User: The target is dTDP-3-amino-3,6-dideoxy-alpha-D-galactopyranose 3-N-acetyltransferase.

Target sequence: MTLSISSDVSLGKNVKFSKFVNLYGCSIDDNTKIGAFVEIQKNAKVGKNCKISSHTFICEGVVVEDEVFIGHGVTFINDTYPRAAIAGRLQTDDDWTVEPTRIRKGASIGSGATILANVTIGENAIVGAGSVVTSDVPPNTIVAGNPARVLRQMGEGREEKGKRLSGSPAIPDVAPGERSP

Starting minibinder sequence: HRSPEQREEIIEQIIEINAQAEELNDNFDDDVEALDPDDPEDRKKLKELAESFIRQSERLLKKMKKALAQ

Modelled complex:
């Protein structure tokens, strides 16, 4: 059996799975693709039109909004203070404090990244492959490295271009920095 | 500090490396989909596919480290 999808999983329309996935207690919305060897644990939520790439582990309670890309081998940490034992016994599921992590709409998480507990990755943010994200990433921001640092915040400097208070939202049909020679 | 041109080049590399990793994964998923999990030879092939995937992924992560070191 190449799929392990528990009966308590909520699936949207046109959700696609590669082989060897393990899903339980979670919800996955329309048109989302799940790569090989992905596990999605209880109370996790994955929105519409997402790609969850292979060998990625979506921990309990993680929220992935619509149009998110998560690269392969991404690790989510769901316990701020992990312990192997409590009161002389191995830690069990009941001993864990689940820290919510949220990946906002349109964000991209590069392959091999590590996302610490209680982190919000802002809308349309880009996390470079292999990064270690230790704190919130603002919207429209590119971060990379270990620990992840801001490389560029989209709209930075452009807010000074005389945008009107109620002006039209910028619709990026044209790459930033395009100009005549 | 980096020039605007250098910064833009590094950002393009980050985006490209993220995209290359996605393509690598899509190829891996296609290769895995073609396997028969009940065939012992295909289980051996799965190990080879996984090793190649890991090796290629490690190369992409090295490229990222180099890009960030510029």
């Amino acid at each position: 059996m190449t799929l392990s999808i528990s009966s308590d999983v909520s699936l949207g329309k046109n959700v696609k799975f590669s082989k060897f996935v393990n899903l339980y207690g979670c919800s996955i919305d329309d048109n989302t693709k799940i790569g090989a060897f992905v596990e999605i644990q209880k109370n996790a939520k994955v929105g519409k039109n997402c790609k969850i790439s292979s060998h990625t582990f979506i921990c309990e309670g993680v929220v992935v909004e619509d149009e998110v890309f998560i690269g392969h081998g991404v690790t989510f940490i769901n316990d701020t203070y992990p312990r192997a034992a409590i009161a002389g016994r191995l830690q069990t599921d009941d001993d864990w404090t689940v820290e919510p992590t949220r990946i906002r709409k349109g964000a991209s998480i590069g392959s091999g990244a590590t996302i610490l507990a209680n982190v919000t990755i802002g809308e349309n943010a880009i996390v470079g492959a292999g990064s270690v994200v230790t704190s919130d990433v603002p919207p429209n921001t590119i971060v990379a490295g270990n620990p992840a640092r801001v490389l560029r915040q989209m709209g930075e400097g452009r807010e000074e271009k005389g945008k009107r208070l109620s002006g039209s939202p910028a619709i990026p049909d044209v790459a930033p920095g395009e100009r005549s020679p | 500090h980096r020039s605007p041109e250098q910064r833009e080049e590094i950002i393009e590399q980050i985006i490209e490396i993220n995209a290359q990793a996605e393509e690598l994964n899509d190829n891996f998923d296609d290769d895995v989909e073609a396997l028969d999990p009940d065939d012992p030879e295909d289980r051996k092939k799965l190990k080879e596919l996984a090793e190649s995937f890991i090796r290629q992924s490690e190369r992409l992560l090295k490229k990222m480290k180099k890009a960030l070191a510029q």

Every structure and binding outcome discussed here is computed, not measured.

What consequence does mutating isoleucine 17 to serine and leucine 24 to isoleucine, in the binder's first helix, have for binding?

Expert: Predicted binding becomes weaker. Position 17 only grazes target Ala129 either way, and Ile24 packs against target His72, which leucine merely brushes. However, the binder shifts: despite new contacts elsewhere, its Asn18 loses hydrogen bonds to the target backbone at Val127 and Ala129, which may explain the drop. The starting design remains the template, the best design so far.

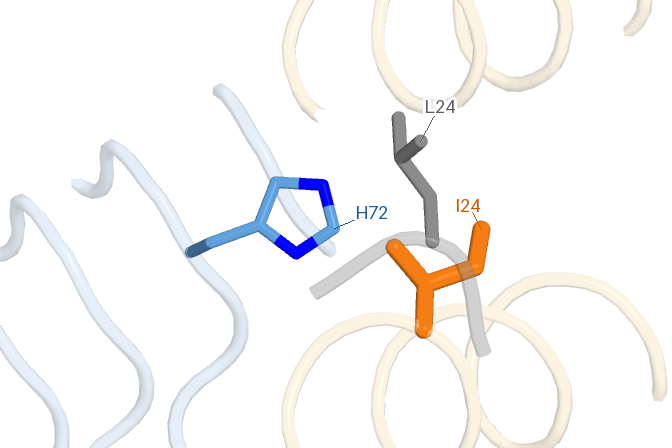
Leucine 24 to isoleucine beside target His72, with the old side chain gray, the new one orange and target residues blue. In every panel, a dashed line is a polar contact in that particular model; the description keeps to bonds found in a majority of the models.

User: Is the candidate with glutamate 8 to aspartate and asparagine 25 to threonine, both in the first helix, predicted to bind more strongly?

Expert: No, it appears to bind far more weakly, and the prediction cannot place it reliably. In the template, Glu8 forms a salt bridge with target Arg152, while Asn25 hydrogen-bonds to the backbone and side chain of target Ser54. Short, branched threonine may be unable to reproduce those bonds, though either mutation could be responsible.

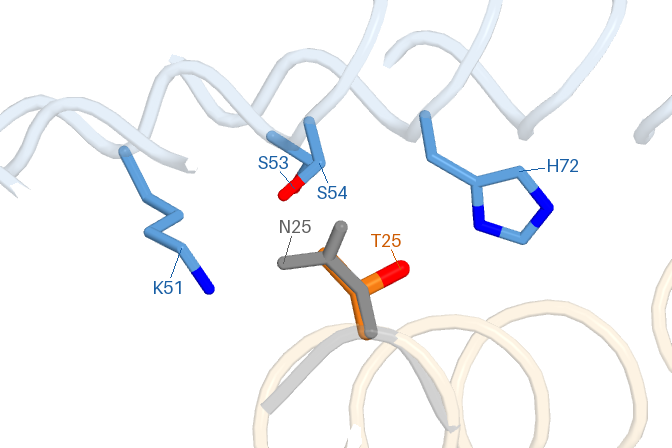
Asparagine 25 to threonine, overlaid on the template's pose, with target Lys51, Ser53, Ser54 and His72.

User: Do glutamate 22 to arginine and glutamate 33 to aspartate, in the same helix, weaken or strengthen binding?

Expert: They strengthen it in the prediction. Position 22 rests on target Phe69 with either residue. Asp33 keeps the backbone hydrogen bond to target Lys19 and adds bonds to that residue's backbone and to target Ser18, suggesting that the shorter carboxylate suits this loop. Binder Asp29 also gains a salt bridge with target Lys51. This candidate becomes the template.

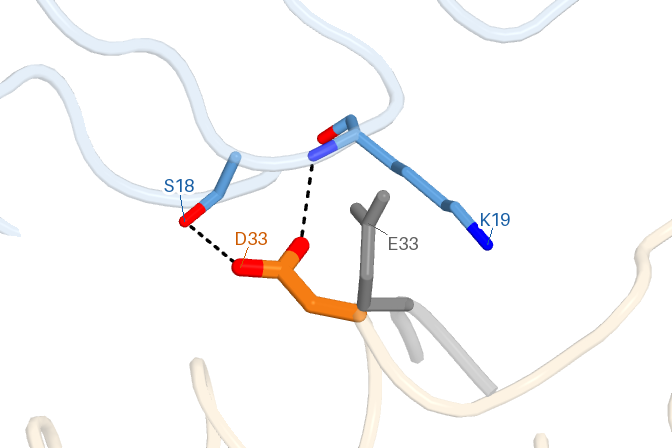
Glutamate 33 to aspartate, with target Ser18 and Lys19.

User: How would alanine 21 to serine, in the first helix, change the interaction?

Expert: It would weaken it, according to the model. Both residues only skim target His72 and Ser111, so the contacts offer no explanation.

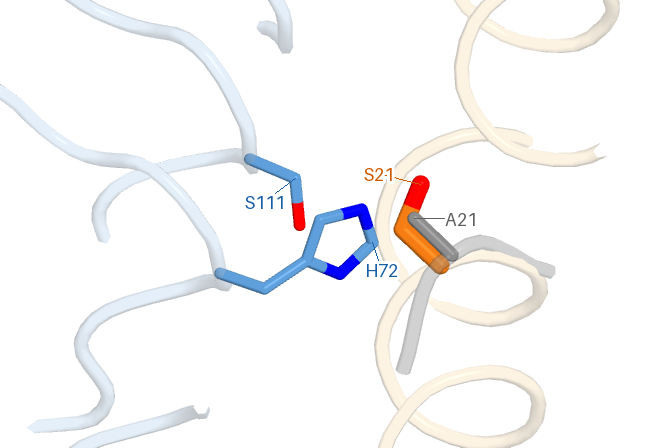
Alanine 21 to serine, with target His72 and Ser111.

User: Gain, loss or no change from glutamate 8 to aspartate with arginine 22 to glutamine?

Expert: A predicted loss. The salt bridge from position 8 to target Arg152 survives, as does the packing of position 22 on target Phe69. The shorter aspartate might form its bridge with poorer geometry, but the contacts do not settle the cause.

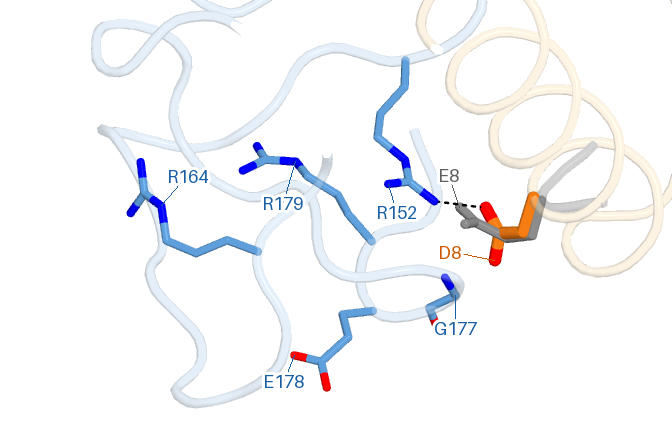
Glutamate 8 to aspartate, with target Arg152, Arg164, Glu178 and Arg179.

User: What consequence does returning arginine 22 to glutamate have?

Expert: Essentially none; predicted binding is about the same, and the template keeps Arg22. Either side chain lies against target Phe69, so charge seems unimportant here. This candidate differs from the start only by Asp33, which points to that residue as the source of the earlier gain.

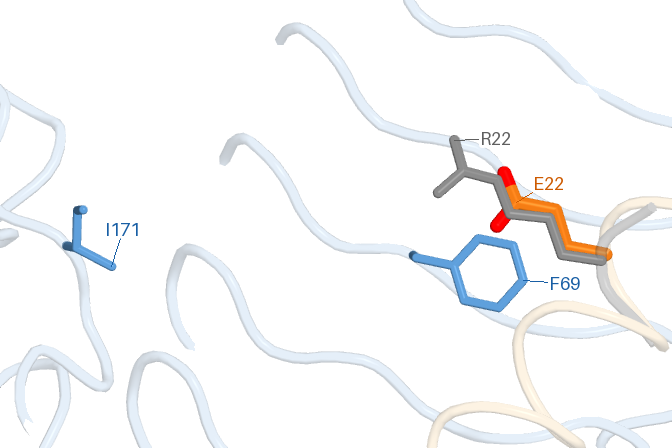
Arginine 22 to glutamate, with target Phe69 and Ile171.

User: Is the candidate with phenylalanine 28 to methionine in the first helix and leucine 35 to glutamine in the loop predicted to bind more strongly?

Expert: No, it is predicted to bind far more weakly. Phe28 packs against target Phe37 and Ser54, whereas methionine only brushes target Ser54 and His55, and the binder shifts. Gln35 preserves the backbone bond to target Lys19. Lost aromatic packing is a plausible cause, although the mutations come together.

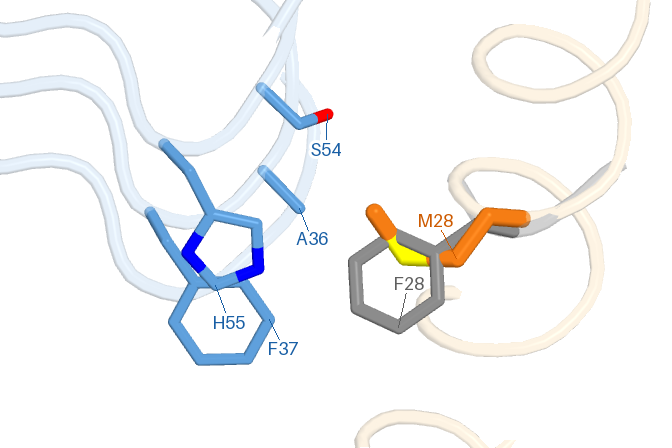
Phenylalanine 28 to methionine, with target Ala36, Phe37, Ser54 and His55.

User: Do glutamate 8 to lysine and aspartate 33 to isoleucine weaken or strengthen binding?

Expert: They greatly weaken predicted binding, leaving no trustworthy arrangement of the complex. In the template's pose, lysine would bring a positive charge up to target Arg152, and isoleucine's side chain could not hydrogen-bond to the target loop at Ser18 and Lys19. Both may contribute.

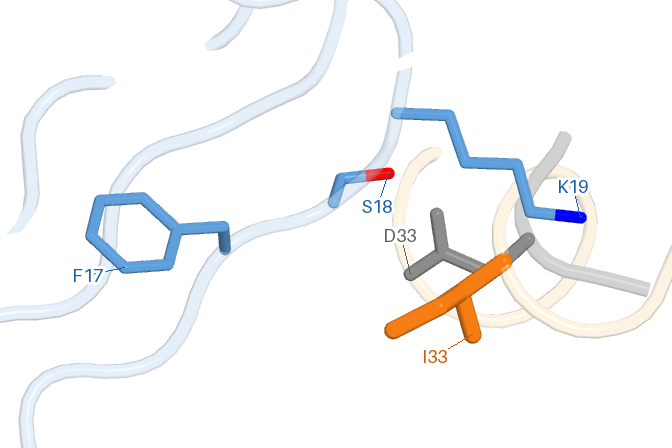
Aspartate 33 to isoleucine, with target Phe17, Ser18 and Lys19.

User: How would alanine 21 to histidine, with leucine 61 to valine in the second helix, change the interaction?

Expert: It would be expected to weaken it sharply. His21 reaches target Ser111 and hydrogen-bonds to target His72, but binder Ser57 loses its own bond to that histidine. The shorter Val61 also gives up leucine's packing on target Ala129. The new contacts apparently fail to offset these losses.

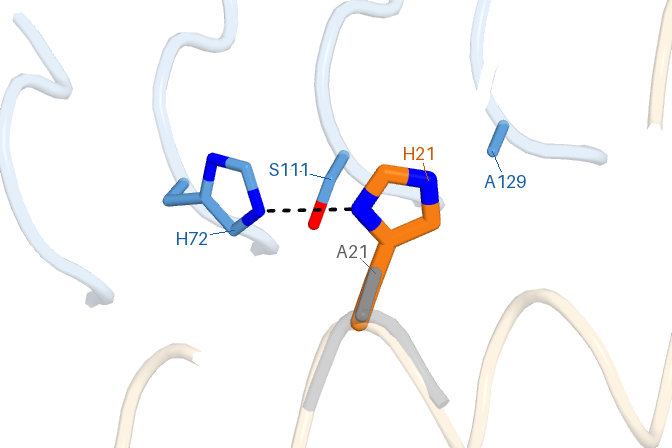
Alanine 21 to histidine, with target His72, Ser111 and Ala129.

User: Gain, loss or no change from isoleucine 15 to valine, in the first helix, with leucine 61 to tyrosine?

Expert: A loss, as modelled. Val15 drops a marginal contact with target Ile142. Tyr61 still meets target Ala129, adds packing on target Ser111 and Gly112, and hydrogen-bonds to the glycine's backbone. These richer contacts leave the result largely unexplained.

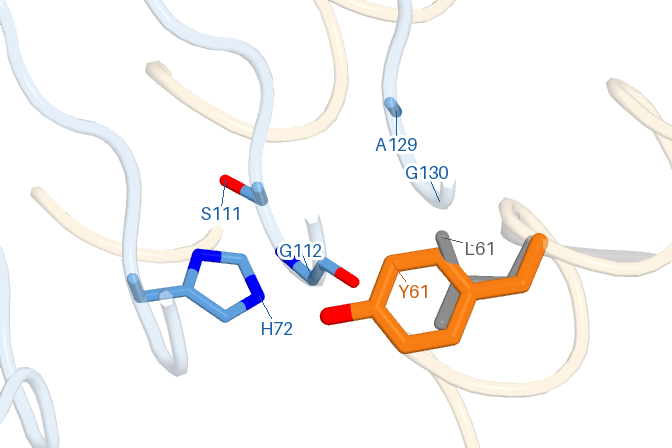
Leucine 61 to tyrosine, with target His72, Ser111, Gly112, Ala129 and Gly130.

User: What consequence do arginine 22 to serine and aspartate 29 to tyrosine, both in the first helix, have?

Expert: Predicted binding becomes much weaker, and the binder's placement is uncertain. The template's Asp29 pairs with target Lys51 and hydrogen-bonds to target Ser54 and the Ala36 backbone. A bulky, neutral ring probably fits this polar site poorly, while serine may be too short to replace arginine against target Phe69.

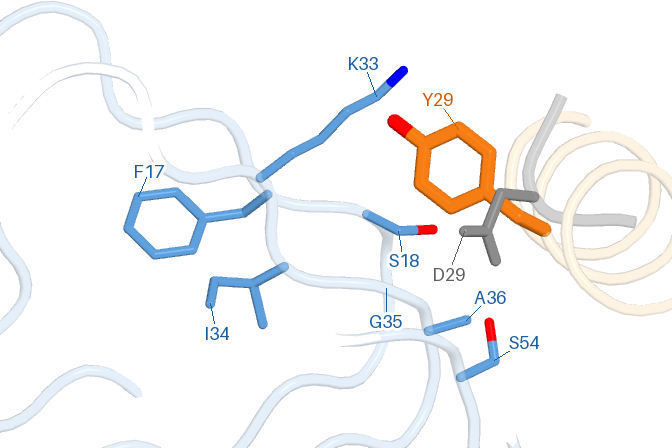
Aspartate 29 to tyrosine, with target Ser18, Gly35, Ala36 and Ser54.

User: Is the candidate with alanine 19 to threonine in the first helix and leucine 46 to serine in the second predicted to bind more strongly?

Expert: No, it appears weaker in the prediction. Neither residue at position 19 engages the target consistently. Leu46 rests against target Phe20, and small, polar serine loses that hydrophobic contact, making it the likelier cause.

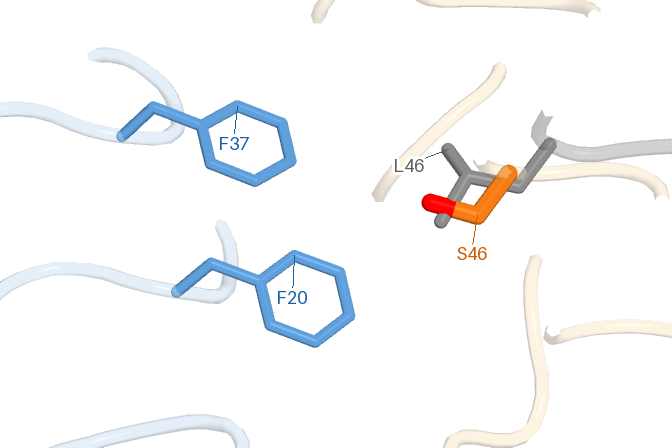
Leucine 46 to serine, with target Phe20 and Phe37.

User: Does leucine 35 to valine, in the loop, weaken or strengthen binding?

Expert: Neither; predicted binding is roughly steady, and the template keeps leucine. This position bonds to target Lys19 through its backbone, which probably explains why valine serves about as well.

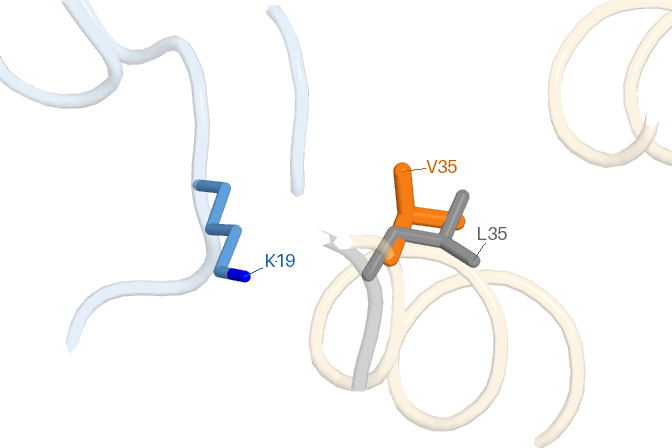
Leucine 35 to valine, with target Lys19.

User: How would glutamate 12 to aspartate in the first helix and alanine 50 to glutamate in the second change the interaction?

Expert: They would strengthen it, by prediction. Ala50 has no lasting contact with the target, whereas the longer glutamate lies against target Phe37 and hydrogen-bonds to target His55. Position 12 stays unengaged, so Glu50 is the more plausible contributor, though no candidate isolates it. Both mutations enter the template.

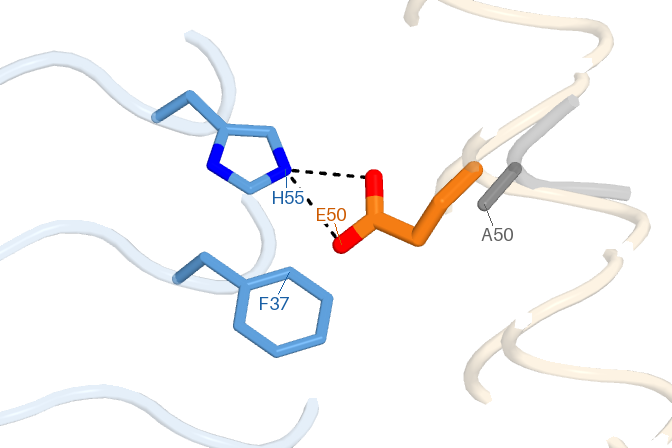
Alanine 50 to glutamate, with target Phe37 and His55.

User: Gain, loss or no change from aspartate 29 to glutamate?

Expert: A predicted gain, and Glu29 joins the template. On the target, it retains the Lys51 salt bridge, the Ser54 hydrogen bond and packing on Gly35, but lets go of Ser18 and the Ala36 backbone. The contacts alone do not explain the improvement; extra length may let the carboxylate reach its partners with less strain.

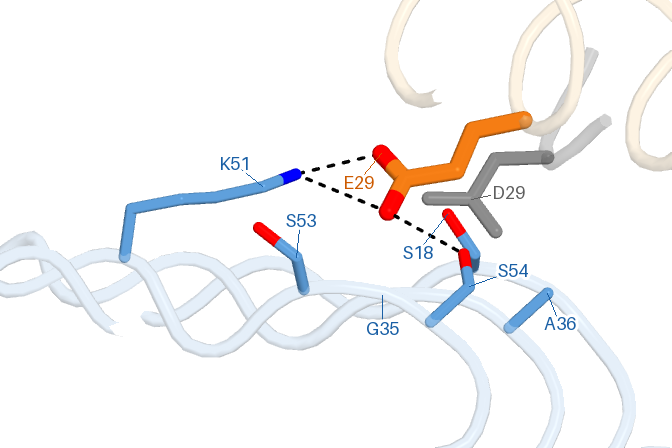
Aspartate 29 to glutamate, with target Ser18, Gly35, Ala36, Lys51, Ser53 and Ser54.

User: Which design is best overall?

Expert: The current template, which is predicted to bind far better than the start. It carries glutamate 12 to aspartate, glutamate 22 to arginine, aspartate 29 to glutamate, glutamate 33 to aspartate and alanine 50 to glutamate, and its interface is modelled with confidence.

Final sequence: HRSPEQREEIIDQIIEINAQARELNDNFEDDVDALDPDDPEDRKKLKELEESFIRQSERLLKKMKKALAQ

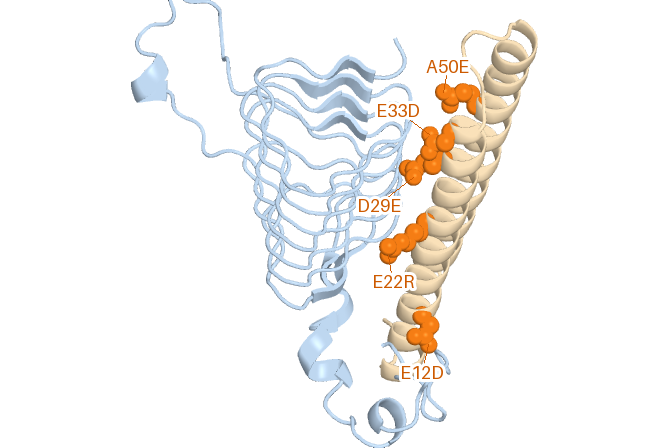
The final complex, with the target pale blue, the binder pale orange and side chains that differ from the start as orange spheres.

User: What does this target want from a binder?

Expert: The predictions favor acidic side chains whose length suits each site: aspartate at binder position 33 for target Ser18 and Lys19, glutamate at 29 for target Lys51 and Ser54, and probably glutamate at 50 for target His55 and at 8 for target Arg152. The best design also keeps Asn18 and Asn25, whose amides bond to the target backbone, and Ser57, which bonds to target His72.

They likewise favor keeping the hydrophobic packing of binder Phe28 on target Phe37, Leu46 on target Phe20 and Leu61 on target Ala129, along with alanine at position 21. Position 22 accepts arginine or glutamate, and position 35 leucine or valine.

The predictions argue against shrinking those hydrophobic anchors, enlarging Ala21 or swapping the acids at 8, 29 and 33 for basic or bulky neutral residues, although most of that evidence comes from paired mutations. Added contacts alone are no guarantee of stronger predicted binding.